Designing a nanobody against RelE

The target is the addiction module toxin RelE from the Terrabacteria group, possibly a single domain of it: MPEFQLVPSKRFEDDFRELPKKIQSQVLKALDRIKTDPYHGQKLRGVKIGQYRYRVGDYRIRYDIERLAIYLHVVRHRSEVYRK

The starting nanobody, numbered sequentially along its chain, is: QVQLVESGGGMVQPGGSLRLSCAASGFSFILYGMSWVRRAPGKGPEWVSTINWRGNKEYYADSVKGRFTISRDNAKNTLYLQMNSLKPEDTALYYCARARGLLPTVDGLDHWGQGTQVTVSS

The predicted pose of the binder on its target:
């Protein structure tokens, strides 16, 4: 039976590696929940990339859903504003 | 850069066992599902087994169910394939591959190792 597949970007991998170990553990648990039901995340209006946001404490995971793929884009602290 | 290095292949008699290893580096191993794929002489690639990123879901081709066990050690960035009750039909070059997902096809694999040869003969 097909399941949703997580597809981390290079940027997501870099972000994840920089996280404190405790936060990494929480993110892995969140990814399990996202994989089970990716539509549980908050859908954002007015964005083209990273349309879904999932909260993990003070951090946010941004991702997109395409067919059965979940494209993980970034995991950033809530205080980080997209300046780029 | 992604690196996948297989080892543990060799020649074994029918009914024998081998354990393959795949050392992963250059990426966050714990974020990815992993697969074993084999290529028998004169054949195209055949998906063998896939394990999810947590290591708690395992998938097998019908031809290897009950004989092969996939596992991973996320602390060592290593993927394993325990092969028991080996048959001449299992003779192939075995590749470790990084899965984009859990699909039981070669199309979902984005990086491959160089392969390790398994030969099952009398």
């Amino acid at each position: 039976m097909p399941e949703f597949q997580l597809v981390p970007s290079k940027r997501f991998e870099d972000d994840f590696r920089e996280l404190p170990k405790k936060i990494q553990s929480q993110v892995l648990k969140a990814l399990d929940r996202i994989k089970t039901d990716p539509y549980h995340g908050q859908k954002l209006r007015g964005v083209k990339i990273g349309q879904y946001r999932y909260r993990v404490g003070d951090y946010r995971i941004r991702y997109d859903i395409e067919r059965l793929a979940i494209y993980l884009h970034v995991v950033r602290h809530r205080s980080e504003v997209y300046r780029k | 850069q992604v690196q996948l290095v297989e080892s543990g292949g060799g020649m074994v008699q029918p009914g024998g066992s081998l354990r393959l290893s795949c050392a992963a580096s250059g990426f966050s191993f714990i974020l990815y599902g992993m697969s074993w794929v084999r290529r028998a002489p004169g054949k195209g690639p055949e998906w063998v087994s896939t394990i999810n990123w947590r290591g708690n879901k395992e998938y097998y081709a019908d031809s290897v169910k009950g004989r092969f066990t996939i596992s991973r050690d996320n602390a060592k960035n290593t993927l394993y394939l325990q092969m028991n009750s080996l048959k001449p039909e299992d003779t192939a070059l075995y590749y470790c591959a990084r899965a984009r997902g859990l699909l039981p096809t070669v199309d979902g694999l984005d990086h491959w190792g160089q392969g390790t040869q398994v030969t099952v003969s009398s």

All structures and outcomes here are computed predictions, with no experiment behind them.

Problem: What comes of changing the binder's R to S at position 54 in CDR2 and L to G at position 103 in CDR3?

Solution: Predicted binding stays about the same. The model cannot place the nanobody reliably with either the long or the shortened side chains, and the starting design stays.

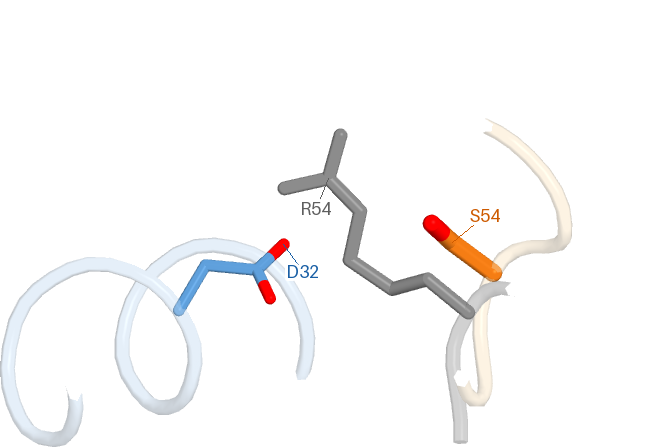
R to S at position 54 near target D32, with the old side chain gray, the new one orange and target residues blue. The close-ups each come from a single predicted structure, whose polar contacts are dashed; the discussion ignores those that don't recur across predictions.

Problem: What about Y to R at position 32 in CDR1, with L to Q at position 102 in CDR3?

Solution: The model sees no real change. These more polar side chains leave the binding position uncertain, and neither is kept.

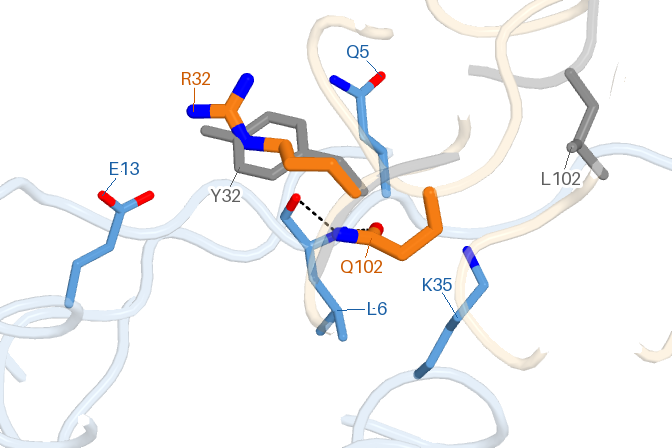
Y to R at position 32 and L to Q at position 102, overlaid near target Q5, L6, E13 and K35.

Problem: How does a design fare with L to F at position 31, N to L at position 52 and R to S at position 54?

Solution: It is less likely to bind, by the model. Neither it nor the starting design docks convincingly, so no contacts explain the cost of these CDR1 and CDR2 substitutions.

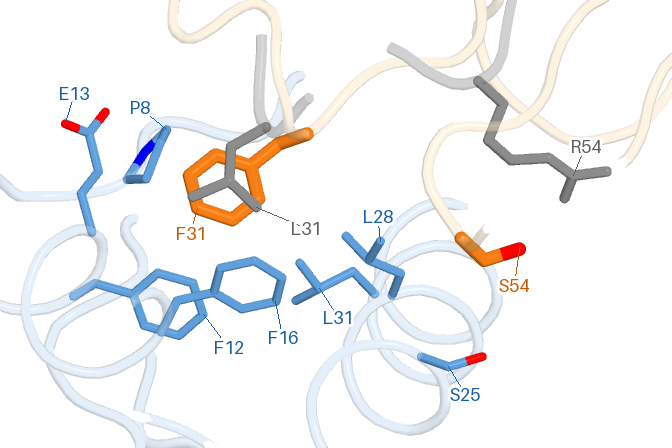
L to F at position 31 and R to S at position 54, with target F12, E13, F16 and L28.

Problem: What if CDR3 takes R to W at position 100 and G to L at position 101?

Solution: The prediction holds roughly level. Binder W100 rests against target V7 and binder L101 against target Q5, but this added hydrophobic bulk brings no clear benefit and is dropped.

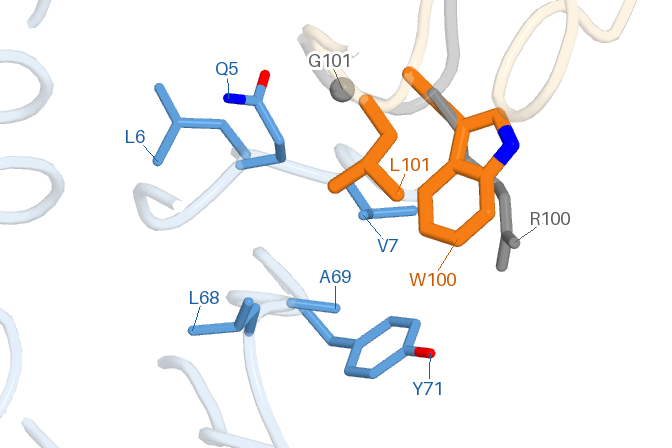
R to W at position 100 and G to L at position 101, beside target Q5, L6 and V7.

Problem: What follows from W to N at position 53, R to H at position 100 and L to V at position 102?

Solution: A large predicted gain makes this the best design so far. The nanobody now has a defined position: its N53 in CDR2 hydrogen-bonds to K35 on a target helix, its H100 packs against V7 on a target strand, and its V102 grazes target Q5. All three side chains are smaller and may let the loops approach more closely, though their contributions cannot be separated.

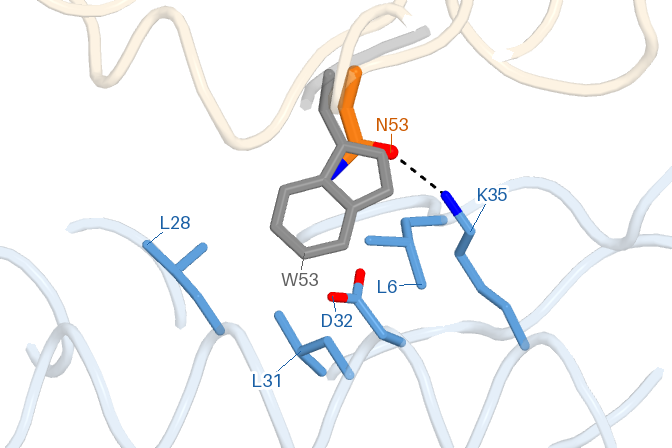
W to N at position 53, with target L6, L28, L31, D32 and K35.

Problem: From there, what do N to S at position 53 and H to R at position 100 do?

Solution: The modelled interaction gets much weaker. Binder S53 loses the bond to target K35, binder R100 only skims target Q5, L6 and V7, and binder N52 lets go of target E3. Serine may be too short, and flexible arginine may fit the strand less well than a compact ring.

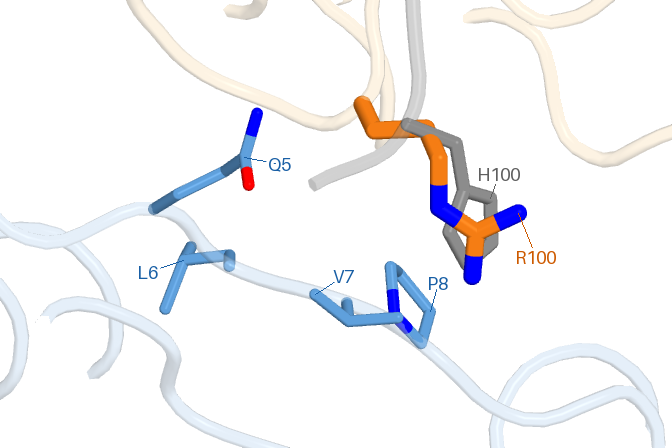
H to R at position 100, alongside target Q5, L6, V7 and P8.

Problem: And if N to S at position 53 is paired with I to V at position 30 in CDR1?

Solution: The predicted loss is again large. Binder V30 keeps contact with target L28 and adds target F16, but the CDR2 hydrogen bonds to target K35 and E3 vanish again. That casts suspicion on the shared serine, although it is never tested alone.

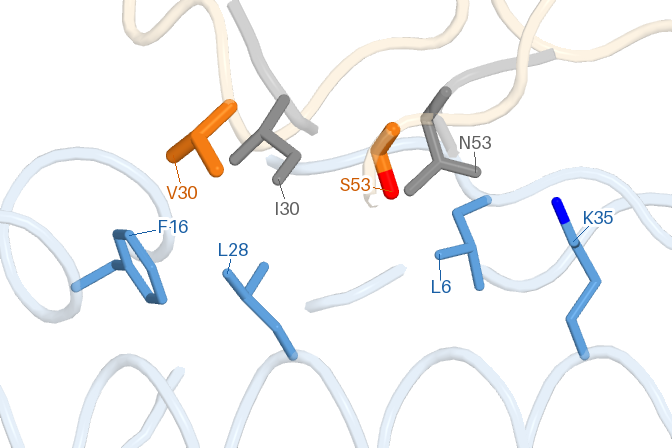
I to V at position 30 and N to S at position 53, with target F16, L28 and K35.

Problem: What is the effect of I to L at position 30 and K to N at position 57?

Solution: Binding becomes far less likely, by the model. Binder L30 still meets target L28, while the shorter N57 in CDR2 hardly reaches target E3, where lysine packs. Binder N52 also stops packing there. Yet binder R54 and Y59 gain contacts, so the size of the loss is not well explained.

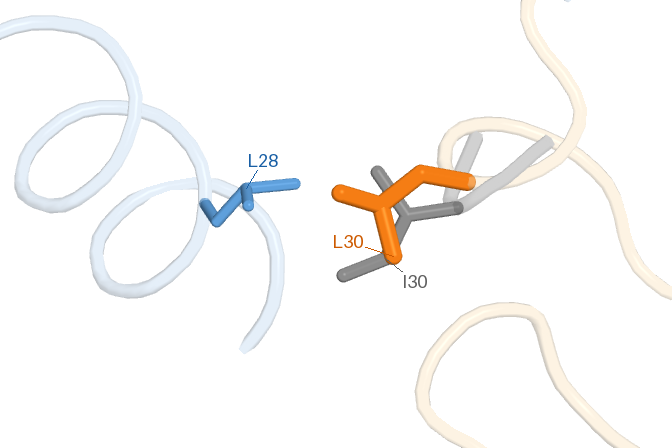
I to L at position 30, next to target L28.

Problem: How about Y to F at position 32 and L to E at position 103?

Solution: The modelled interaction weakens. Binder F32 still lies against target P8 and E13 but lacks the hydroxyl that bonds to that glutamate, and the backbone of binder S28 loses its bond there too. Binder E103 gives up leucine's contact with target Q5. Either substitution could be responsible.

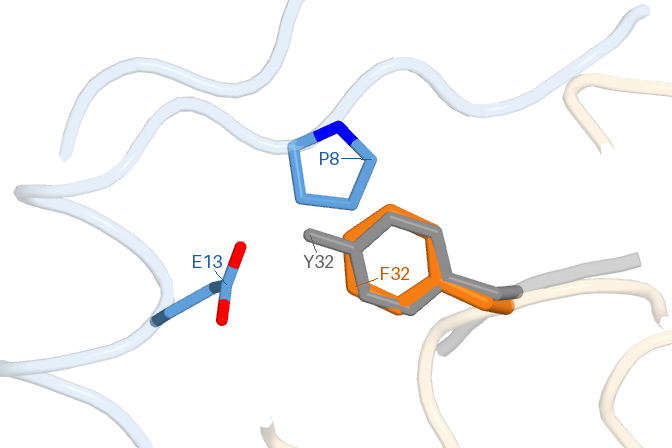
Y to F at position 32, with target P8 and E13.

Problem: What happens with S to K at position 28, H to F at position 100 and G to H at position 101?

Solution: The result is a large predicted loss, and the nanobody no longer settles in a reliable position. Beforehand, binder S28 holds target E13, binder H100 meets target V7 and binder G101 brushes target Q5. Larger side chains may crowd these spots.

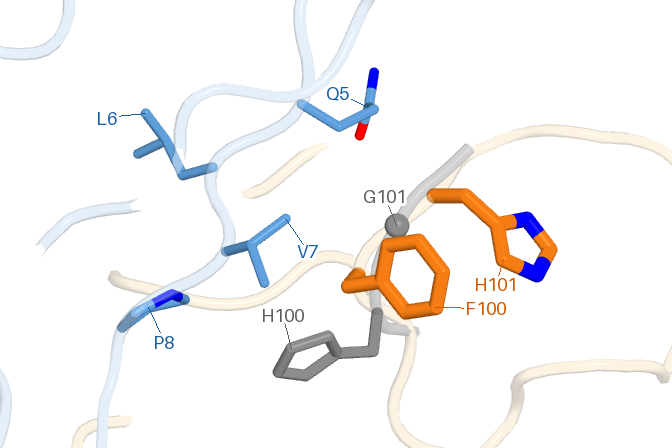
H to F at position 100 and G to H at position 101, overlaid near target Q5, L6, V7 and P8.

Problem: What if CDR1 takes S to T at position 28 and I to V at position 30?

Solution: This design is more likely to bind, by the model, and becomes the best design so far. Binder T28 retains the backbone bond to target E13, binder V30 stays against target L28, and both now touch target F16. These small branched side chains plausibly fit around the aromatic ring, outweighing binder N52's lost packing against target E3.

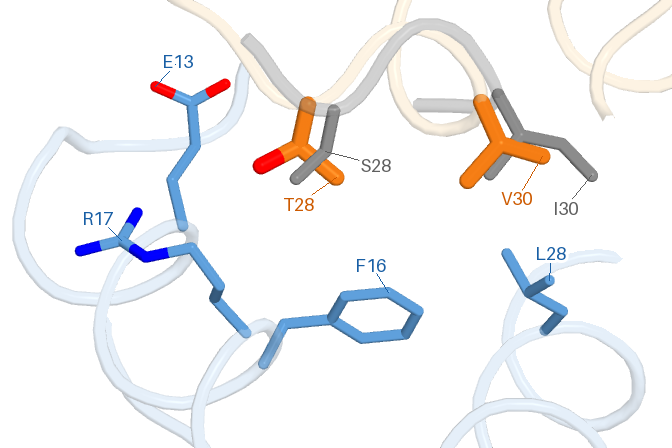
S to T at position 28 and I to V at position 30, with target E13, F16, R17 and L28.

Problem: Building on that, what do K to S at position 57, A to F at position 99 and D to E at position 107 bring?

Solution: The modelled interaction gets stronger, and all three are carried forward. Binder S57 hydrogen-bonds to target E3, which lysine only brushes in the preceding design. Binder F99 reaches target Q5 where alanine makes no lasting contact, while position 107 stays off the target. Binder H100 also gains packing and a hydrogen bond at target P8. Together these seem to outweigh the lost bond between binder N53 and target K35.

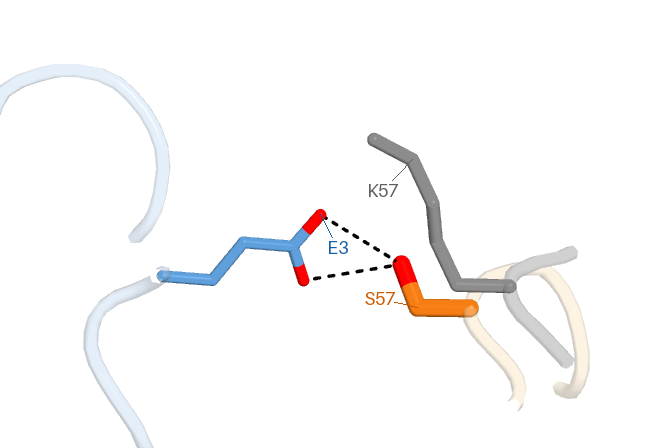
K to S at position 57, beside target E3.

Problem: How do R to H at position 54 and H to V at position 100 compare?

Solution: They bring a steep predicted loss. Binder H54 still touches target D32 but loses arginine's salt bridge to it and the packing against target L28. Binder V100 scarcely meets target V7, and its side chain cannot bond to the backbone of target P8. Both missing polar links probably matter.

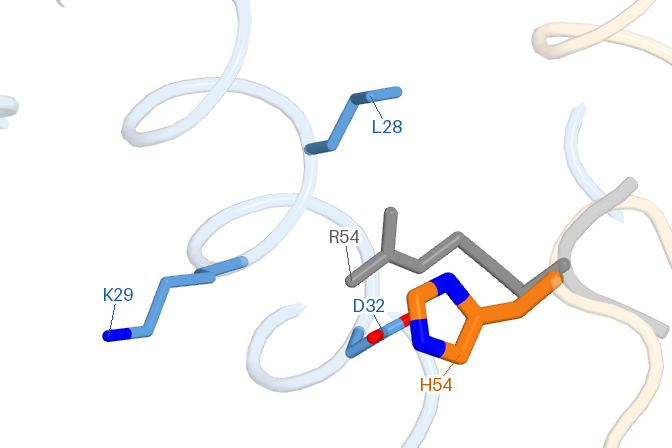
R to H at position 54, with target L28, K29 and D32.

Problem: What comes of V to M at position 30, N to E at position 52 and R to Y at position 54?

Solution: The model finds binding much less likely and cannot place the nanobody with confidence. Tyrosine cannot replace the salt bridge to target D32, and methionine may fit poorly against target F16 and L28. Binder N52 only grazes target K35, and a glutamate there might be repelled by target E3.

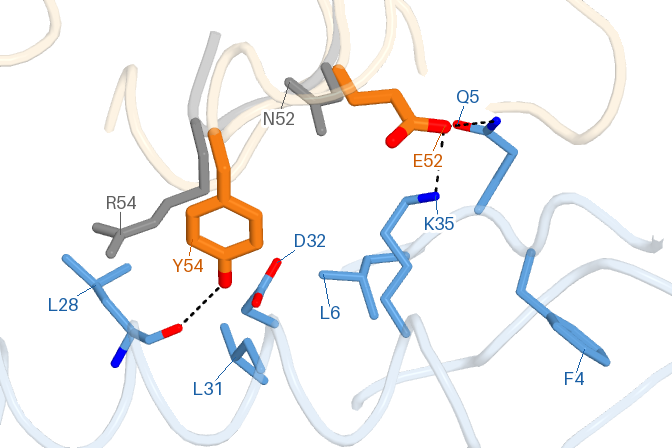
R to Y at position 54 and N to E at position 52, with target L28, D32 and K35.

Problem: What about G to D at position 101 and V to A at position 102?

Solution: The modelled interaction is far weaker. Binder A102 keeps valine's contacts with target L68 and A69, and binder D101 merely skims target Q5 and R67. However, neighbouring H100 loses its hold on target V7 and P8, suggesting that the loop shifts, perhaps for want of glycine's flexibility. Binder N53 regains its bond to target K35, which does not compensate.

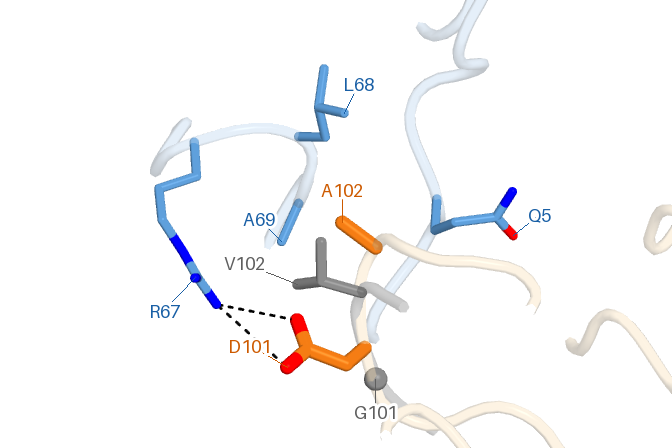
G to D at position 101 and V to A at position 102, with target Q5, R67, L68 and A69.

Problem: What do V to I at position 30 and V to L at position 102 do?

Solution: They give a predicted loss. Binder I30 still meets target F16 and L28, and binder L102 meets target L68 and A69, but binder H100 stops packing against target P8. The extra bulk finds no new partners and may nudge CDR3 aside.

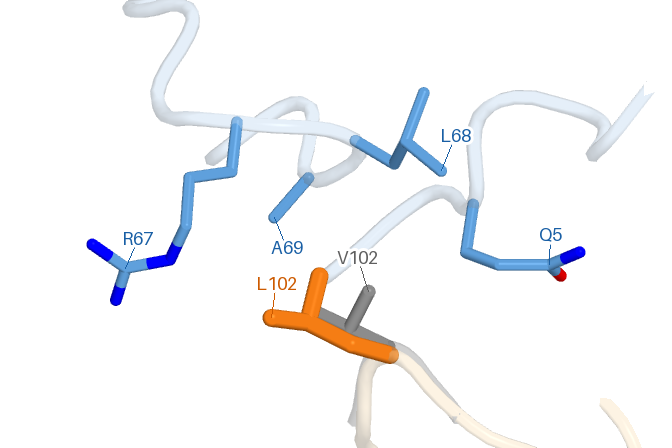
V to L at position 102, near target Q5, R67, L68 and A69.

The best design overall carries T28, V30, N53, S57, F99, H100, V102 and E107. It has a confidently modelled interface and is predicted to be far more likely to bind than the start: QVQLVESGGGMVQPGGSLRLSCAASGFTFVLYGMSWVRRAPGKGPEWVSTINNRGNSEYYADSVKGRFTISRDNAKNTLYLQMNSLKPEDTALYYCARFHGVLPTVEGLDHWGQGTQVTVSS

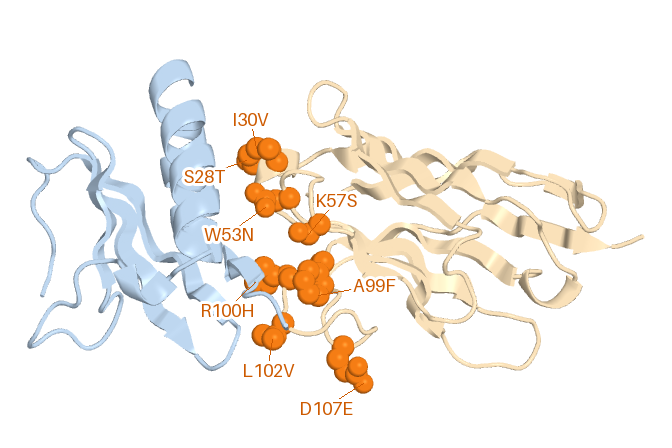
The final complex, with the target pale blue, the binder pale orange and side chains that differ from the start as orange spheres.

Against the target's helices, the predictions favor small branched side chains at binder positions 28 and 30 around target F16, with binder L31 against target F12, E13 and F16. They also favor tyrosine at 32 to hydrogen-bond to target E13 and arginine at 54 to pair with target D32.

Along the target's first strand and the loop before it, they favor hydroxyls at binder positions 57 and 59 for target E3, an aromatic ring at 99 for target Q5, and histidine at 100 for target V7 and P8. Glycine at 101 and valine at 102, the latter against target L68 and A69, appear to support that histidine. Asparagine is the preferred choice tried at 53, although its bond to target K35 does not persist.

Since the substitutions come in groups, the cautions are inferences: avoid extra bulk at binder positions 28, 30, 101 and 102, serine at 53, and replacements that remove the polar links of binder Y32, R54 or H100.